# Antibody Fv variants against a Deinococcus cupin protein

The starting design was an antibody Fv modelled against a cupin type-1 domain-containing protein from Deinococcus, with both heavy and light chains touching the target. All structures and binding effects here were computed rather than measured, and may be mistaken.

Target sequence: MTLLPQTPRQTTETPNGNSVTALATPSLGATDISVIRQRQRPGGFNPPHFHDREELTVLLEGRVNVSVNGEQTTLEAGDTLLIPASVLHSIENTGDTDAQWLIVSAAGIRFFSEAGDEMHPGWAK

Starting design: VH: QVQLVQSGAEVKKPGASVKVSCKASGYTSTYYSIHWVRQAPGQGLEWMGYIAFRNGNTKYNEKFKGKATMTSDTSASTAYMELSSLRSDDTAVYYCARLPDSEGELDYWGQGTTVTVSS VL: DIVMTQSPSTLSASVGDRVTITCKASQSIGTNLAWYQQKPGKAPKLLISDADYLRSGVPSRFSGSGSGTEFTLTISSLQPDDFATYFCQQSQTDLFTFGQGTKLEIK

Predicted structure:
């Protein structure tokens, strides 16, 4: 049993308006499942990208617009979105309050830009 | 091929202003931010701030607030940085650089624009 | 602001030497650290991202390590092309800061 305490967590701030916190990742001892918390300020966004495995977005607070394979949808707090492997997706907070969600995925999930270049975000390690 | 092409060198007098351009090509510019970095003669690199193409959001190093104004023309894939009230210690090479997809690394750099401020 | 401090400021070495450049952060930055190489009159070139990820096209003699507050860039066997100035840069926040640089000179 390993407690992963909330309080000493490092939060990475990005120029895209996101505050990203690893809750459980391989570097924190997770072997199968990763959980990342993301807060997005009004006007913030995640550019189109995709993964080698499926991903869940669990919206806890606020409202976001999500594009999945070109199809637009709006998530409200309490919604869960399942994004399949290899499917291009993006998220934008077009509202006037912060949005916050959990990203749940396989540990070690890979990130690819729209152009297909692999990314290596430090907060997902 | 990703390229960032900057406008040419400028020679200015104290009190003038200068606007440096940075034209992006070879990628979808609306998904990235452009960061500006200053290097005074013989000195290290100094981060000035960024502009995001998608929404025009900016963030400035506090040292450059009021000195630098960053803008963009999304249809032309071009970022701009204007320096106002130029002084001799604004003499430097100014670089633009791209930040990919929420990573923290400046992977492609413009060639630099030398701004010389002298009487 | 997160202060990045490099050491040494200047390093003299010979071709074939193993060299190590250190970067210290004033607070933990996880692995959110990049290394750049800059030659005179040229733009910086990204060598290593995320503390230890070697970018495509960068010779394998370059490596990075570290996490938290201490990071190193290592060149295992110096080549003539490696004499340059090296900078670290943190991205833990969107207020990026660079180290002051380390000039690597031929002995």
């Amino acid at each position: 049993m390993t407690l992963l305490p909330q309080t000493p967590r490092q939060t990475t701030e990005t120029p895209n308006g996101n505050s990203v916190t690893a809750l459980a990742t391989p570097s924190l001892g997770a072997t199968d499942i990763s959980v990342i918390r993301q807060r997005q300020r009004p006007g913030g966004f995640n550019p189109p990208h995709f993964h080698d495995r499926e991903e869940l977005t669990v919206l806890l607070e606020g409202r976001v617009n999500v594009s999945v394979n070109g199809e637009q949808t709006t998530l409200e707090a309490g919604d869960t979105l399942l994004i399949p492997a290899s499917v291009l997706h993006s998220i934008e907070n077009t509202g006037d309050t912060d949005a916050q969600w959990l990203i749940v995925s396989a540990a070690g999930i890979r990130f690819f830009s729209e152009a297909g270049d692999e990314m290596h975000p430090g907060w997902a390690k | 091929q990703v390229q960032l092409v900057q406008s040419g060198a400028e020679v200015k007098k104290p009190g003038a202003s200068v606007k440096v351009s940075c034209k992006a090509s070879g990628y979808t510019s609306t998904y990235y931010s452009i960061h500006w970095v200053r290097q005074a003669p013989g000195q290290g690199l100094e981060w000035m701030g960024y502009i995001a193409f998608r929404n025009g959001n900016t963030k400035y190093n506090e040292k450059f607030k009021g000195k630098a104004t960053m803008t963009s023309d999304t249809s032309a894939s071009t970022a701009y940085m204007e320096l106002s009230s130029l002084r001799s210690d604004d003499t430097a090479v100014y670089y633009c650089a791209r930040l990919p997809d929420s990573e923290g690394e400046l992977d492609y750099w413009g060639q630099g624009t030398t701004v010389t401020v002298s009487s | 602001d997160i202060v990045m401090t490099q050491s040494p400021s200047t390093l003299s070495a010979s071709v074939g030497d193993r060299v190590t450049i250190t970067c210290k952060a004033s607070q933990s930055i996880g692995t959110n650290l990049a290394w750049y190489q800059q030659k005179p009159g040229k733009a910086p070139k990204l060598l290593i991202s995320d503390a230890d990820y070697l970018r495509s096209g960068v010779p394998s003699r370059f490596s990075g390590s570290g996490s938290g507050t201490e990071f190193t860039l290592t060149i295992s066997s110096l080549q003539p092309d490696d004499f340059a100035t090296y900078f670290c840069q943190q991205s833990q926040t969107d207020l990026f800061t660079f180290g002051q640089g380390t000039k690597l000179e031929i002995k």

Numbering runs sequentially along each chain and follows no antibody scheme. Target Pro15 sat among heavy His35, Tyr50 and Leu99 and light Asp94 and Phe96. Light Gln92 and Asp94 formed backbone hydrogen bonds with target Glu13. Salt bridges joined heavy Arg54 to target Glu92, and light Asp50 and Asp52 to target Lys125. This design was the first lead, and only candidates that improved on the current lead were carried forward.

## 1. Heavy N55D and N57S, light S28D

With these replacements, the binder was predicted to hold the target more loosely. In CDR-H2, heavy Asp55 lost the asparagine's hydrogen bond to the target Gly43 backbone, although heavy Arg54 gained one there. Heavy Ser57 made no lasting contact, and light Asp28 rested against target Gln10 without the serine's hydrogen bond. Either lost bond may have mattered.

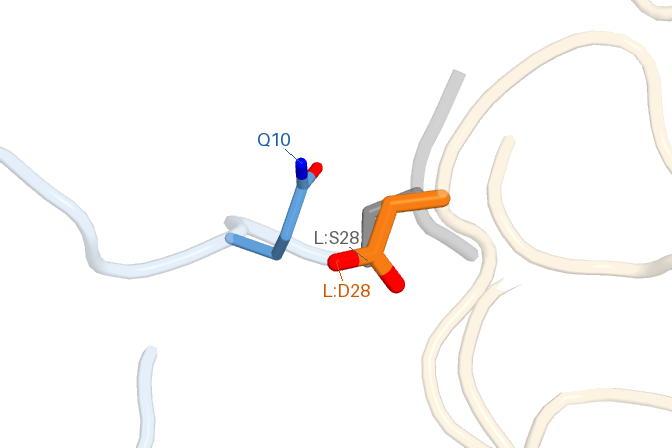
Light S28D beside target Gln10, with the old side chain gray, the new one orange and the target blue. Dashes in these pictures mark polar contacts in a single prediction; some don't hold up in repeat predictions, and the text doesn't count them.

## 2. Heavy S33D and N55L

The model suggested that this pair left affinity about where it was. Heavy Asp33 sat more closely against target Pro15, and heavy Leu55 traded the bond to target Gly43 for contact with Asn16. The pose shifted, taking heavy His35 and Leu99 off the proline, so gains and losses may have cancelled.

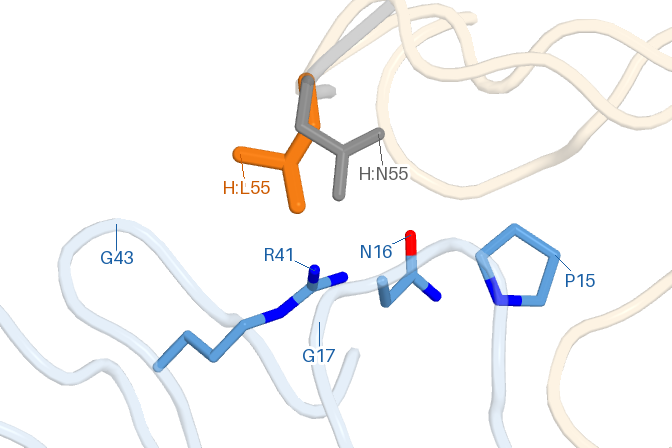
Heavy N55L near target Asn16 and Gly43, with the old binder laid onto the new pose.

## 3. Heavy Y31E, light S28K

This candidate was a comparable predicted hit to the current lead. Heavy Tyr31 had lain against target Pro47 and Pro48, whereas glutamate only grazed Glu114. Light Lys28 bonded to target Gln10 through its own backbone. The aromatic contact appeared dispensable in this pairing.

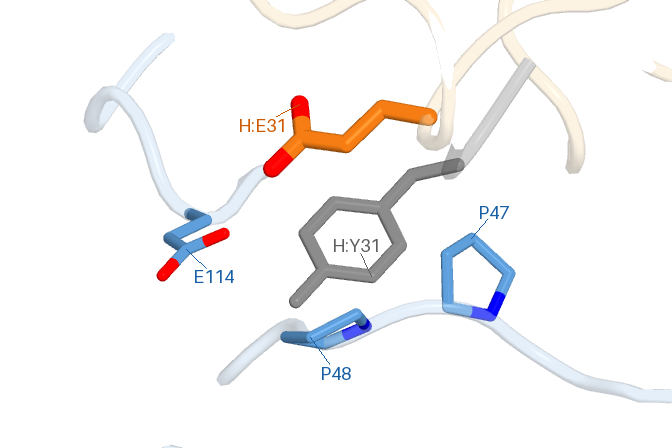
Heavy Y31E with target Pro47, Pro48 and Glu114.

## 4. Heavy N57Y, light G30Q

This variant probably bound better, according to the prediction, and became the current lead. Both original residues had scarcely reached the target. Heavy Tyr57 now lay against target Arg41, while light Gln30 in CDR-L1 met target Gln10 and hydrogen-bonded to Thr12. The larger side chains plausibly filled unused space, though their contributions were not separated.

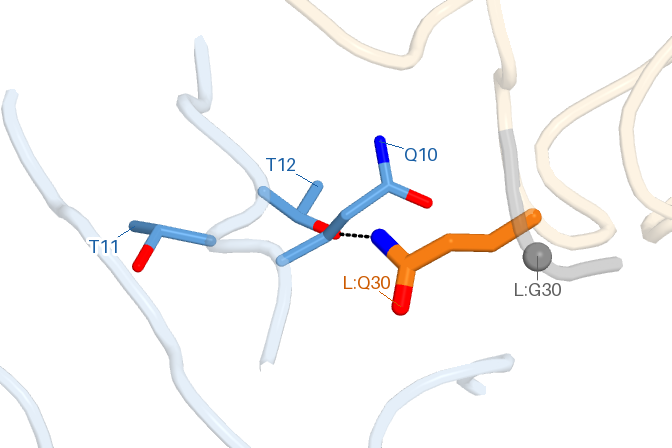
Light G30Q with target Gln10, Thr11 and Thr12.

## 5. Heavy S102E and E103R

With these CDR-H3 replacements, predicted binding was much like the current lead's. Heavy Glu102 hydrogen-bonded to target Asn18 and Asn46, where serine had only brushed Trp123. Heavy Arg103 extended a contact with target Pro121 to Met119 and His120. The cost of stripping water from charged groups may have offset the added contacts.

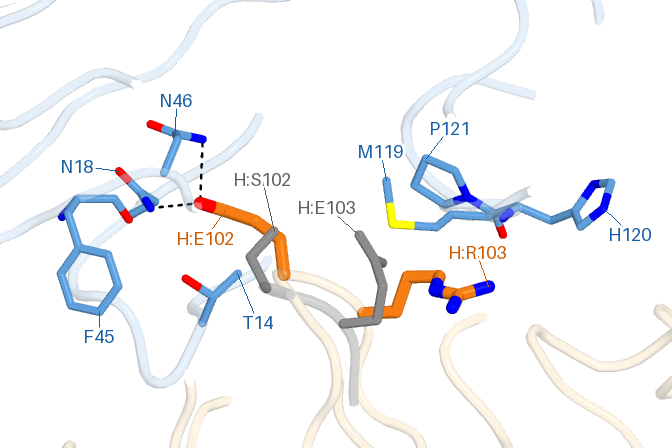
Heavy S102E and E103R near target Asn18, Asn46 and Met119 to Pro121.

## 6. Heavy E103R, light N32D and T93I

The model suggested that these replacements lowered affinity. Light Asp32 exchanged a hydrogen bond to target Thr12 for a salt bridge with Lys125. Heavy Arg103 lay against target Thr12 instead of Pro121, and light Ile93 had no stable partner. The pose shifted, and heavy His35 and Tyr50 lost interactions with target Pro15, perhaps outweighing the new charge pair.

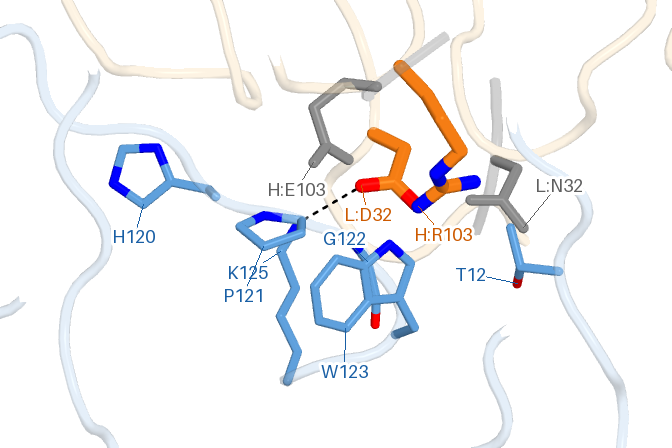
Heavy E103R and light N32D near target Thr12, Pro121 and Lys125.

## 7. Heavy A52V

The binder with A52V was a stronger predicted hit and became the current lead. Alanine had made no persistent contact, but valine reached from CDR-H2 to target Phe45. Placing a small branched hydrocarbon against that ring likely explained the gain, which came even though heavy Tyr50 lost its hydrogen bond to the target Pro15 backbone.

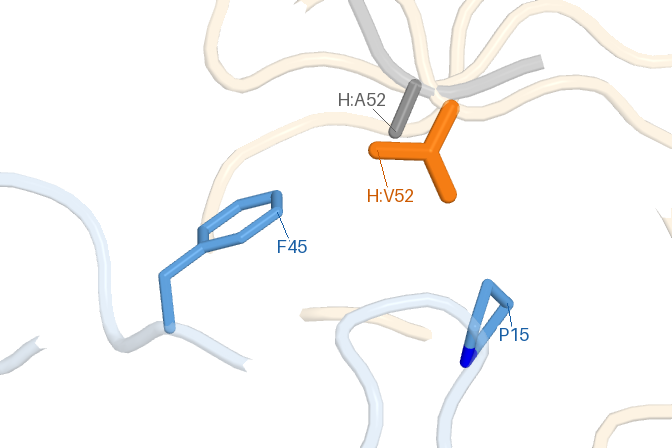
Heavy A52V with target Pro15 and Phe45.

## 8. Heavy S29F

The S29F variant was expected to bind about equally. Neither serine nor phenylalanine engaged the target from this CDR-H1 position, so the extra hydrophobic surface apparently had nothing to work against.

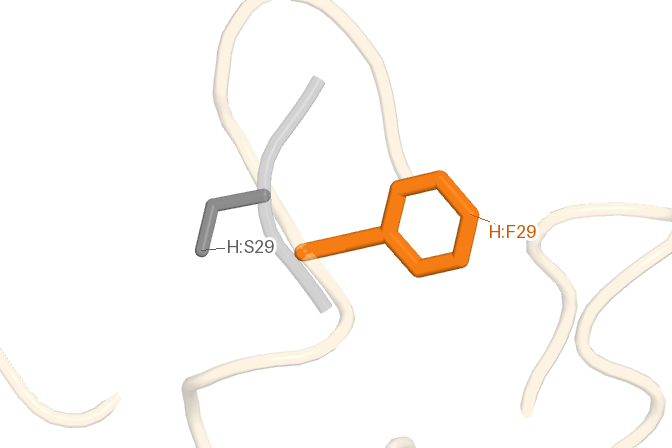
Heavy S29F, with no target residue near enough to draw.

## 9. Light Y53L

With Y53L in CDR-L2, modelled binding matched the current lead's. Leucine lay against target His120 as tyrosine had, suggesting that this contact needed no aromatic ring. A new salt bridge between light Asp94 and target Arg41 brought no evident benefit.

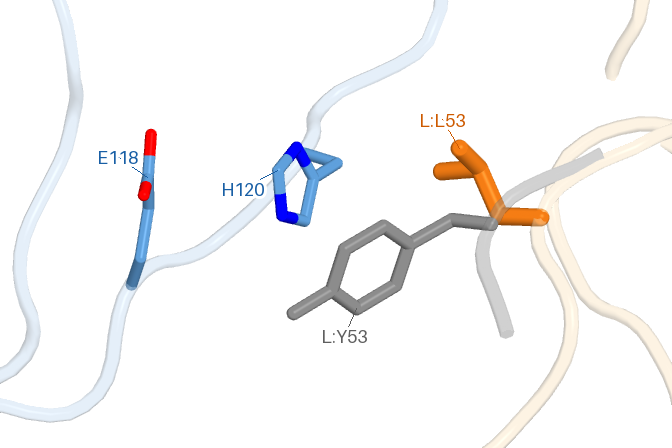
Light Y53L with target Glu118 and His120.

## 10. Heavy Y50F and V52Y, light S28R

The model put this candidate's affinity lower than before. Heavy Phe50 stayed on target Pro15. Heavy Tyr52 kept the contact with target Phe45 and added hydrogen bonds to the backbone from Pro15 to Gly17. Light Arg28 retained its backbone bond to target Gln10 but lost the serine's side-chain bond. The contacts did not clearly explain the decline, though tyrosine may have been too bulky.

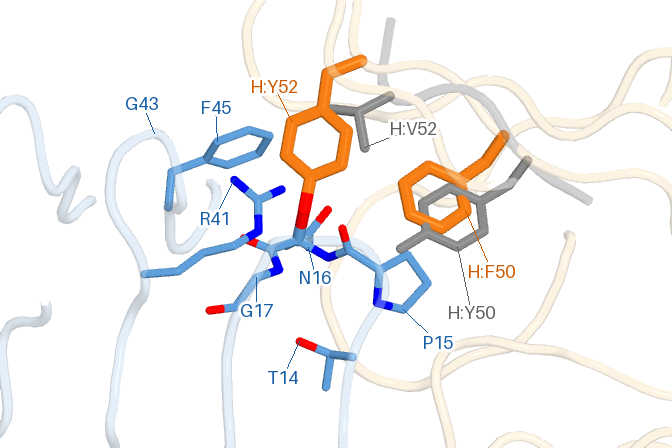
Heavy V52Y and Y50F near target Pro15, Asn16, Gly17 and Phe45.

## 11. Heavy D101E and E103D

This binder was a comparable hit in the prediction. Heavy Glu101 kept contact with target Met119 but left Ser113. Heavy Glu103 had bonded to target Thr14 and Asn16 in the current lead's model, whereas the shorter aspartate only skimmed Met119 to Pro121. Those bonds seemed inessential here.

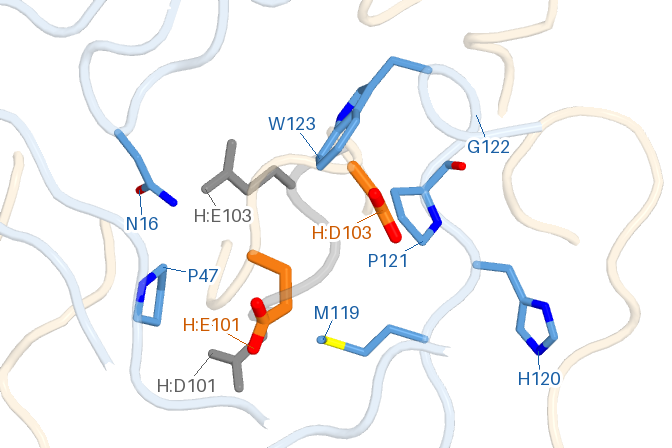
Heavy E103D and D101E near target Asn16 and Met119 to Trp123.

## 12. Heavy F53P and E105S, light F96L

This variant was computed to bind better and became the current lead. Neither heavy position touched the target steadily before or after, and light Leu96 gave up the phenylalanine's contact with target Pro15. Elsewhere, heavy Tyr31 left target Phe45 and gained hydrogen bonds to Asn16 and Glu114. The benefit may have come indirectly through loop shape, but no single replacement could be credited.

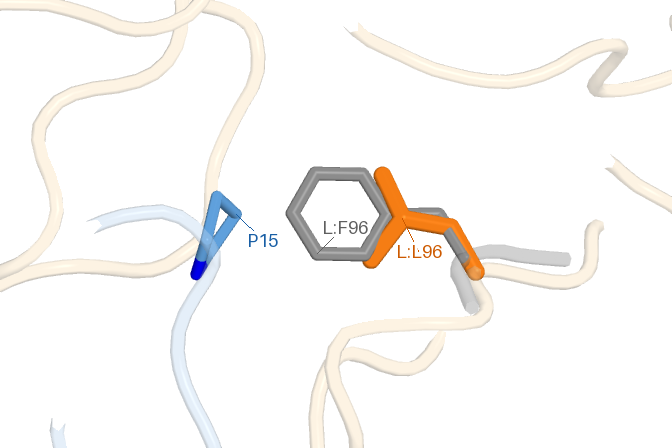
Light F96L beside target Pro15.

## 13. Heavy S33R

With S33R, the binder was predicted to hold the target far more loosely. Arginine still touched target Pro15, as serine had, but the pose shifted and heavy Tyr31 lost its bonds to target Asn16 and Glu114. The long, charged side chain probably did not fit beside the proline. The shorter aspartate had been tolerated in candidate 2.

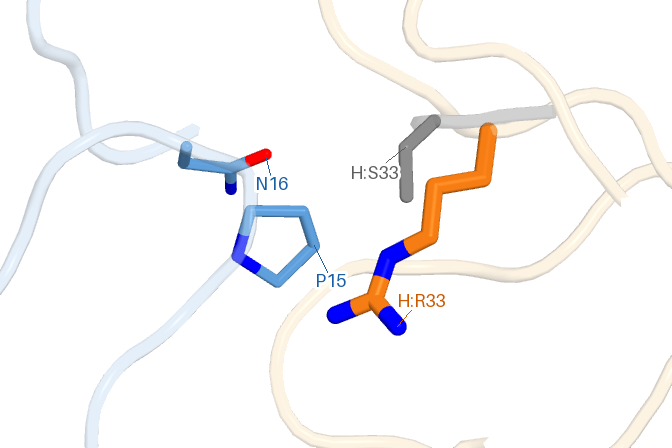
Heavy S33R with target Pro15 and Asn16.

## 14. Heavy R54H and S102L

The model suggested that this pair left affinity essentially unchanged. Heavy His54 stayed against target Phe45, with a hydrogen bond to Glu92 in place of the salt bridge. Heavy Leu102 settled against target His49, Met119 and Trp123, where serine had made only glancing contact. That packing may have balanced the loss of the salt bridge and of heavy Tyr31's hydrogen bonds.

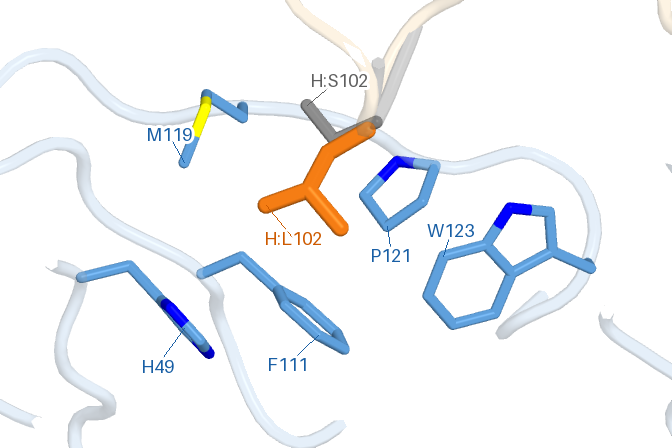
Heavy S102L near target His49, Met119 and Trp123.

## 15. Heavy S102G, light Q30Y

This variant probably bound worse, judging by the model. Heavy Gly102, like serine, hardly met the target. Light Tyr30 stayed against target Gln10 and bonded to the Arg9 backbone, but lost the glutamine's bond to Thr12. Heavy Tyr31 also lost hydrogen bonds, while heavy Asp101 changed partners. These losses or a more flexible CDR-H3 could have been responsible.

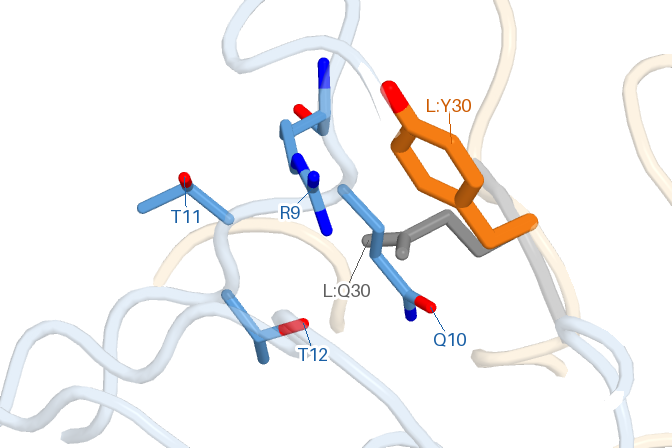
Light Q30Y with target Arg9 to Thr12.

## The final design

Candidate 12 was the best overall, with far better predicted binding than the start and a confidently modelled interface. It carried heavy A52V, F53P, N57Y and E105S, and light G30Q and F96L.

Final design: VH: QVQLVQSGAEVKKPGASVKVSCKASGYTSTYYSIHWVRQAPGQGLEWMGYIVPRNGYTKYNEKFKGKATMTSDTSASTAYMELSSLRSDDTAVYYCARLPDSEGSLDYWGQGTTVTVSS VL: DIVMTQSPSTLSASVGDRVTITCKASQSIQTNLAWYQQKPGKAPKLLISDADYLRSGVPSRFSGSGSGTEFTLTISSLQPDDFATYFCQQSQTDLLTFGQGTKLEIK

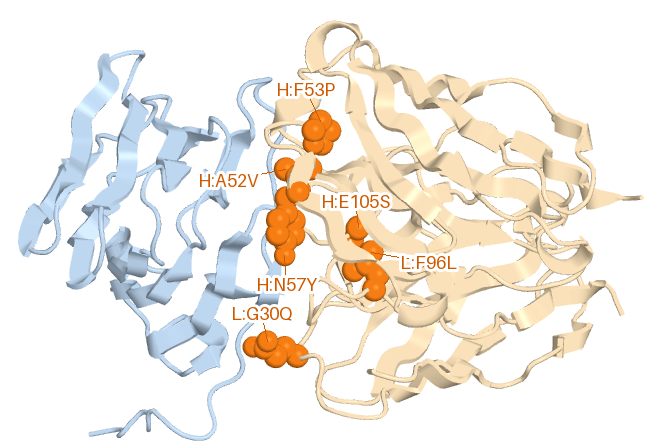
The final complex, with the target pale blue, the binder pale orange and side chains that differ from the start as orange spheres.

## What this target wants

The predictions favored a close fit around target Pro15, supplied by a small residue at heavy 33 alongside heavy Tyr50 and Leu99. They also favored a compact hydrophobic residue at heavy 52 against target Phe45, the only gain traced to one replacement. An aromatic ring at heavy 57 against target Arg41 and a glutamine at light 30 reaching target Thr12 were favored as a pair.

Polar contacts completed the preferred interface. Light Gln92 and Asp94 paired with the target Glu13 backbone, acidic light 50 and 52 faced target Lys125, and a hydrogen-bond donor at heavy 54 faced target Glu92. Heavy 29 and light 53 tolerated the changes tried, as did heavy 101 to 103 in several combinations.

The predictions argued most clearly against a long, charged side chain at heavy 33. Tyrosine at heavy 52 or light 30 and aspartate at heavy 55, light 28 or light 32 were also suspect, but appeared only in combined replacements. Added hydrogen bonds or salt bridges alone were a poor guide to predicted affinity.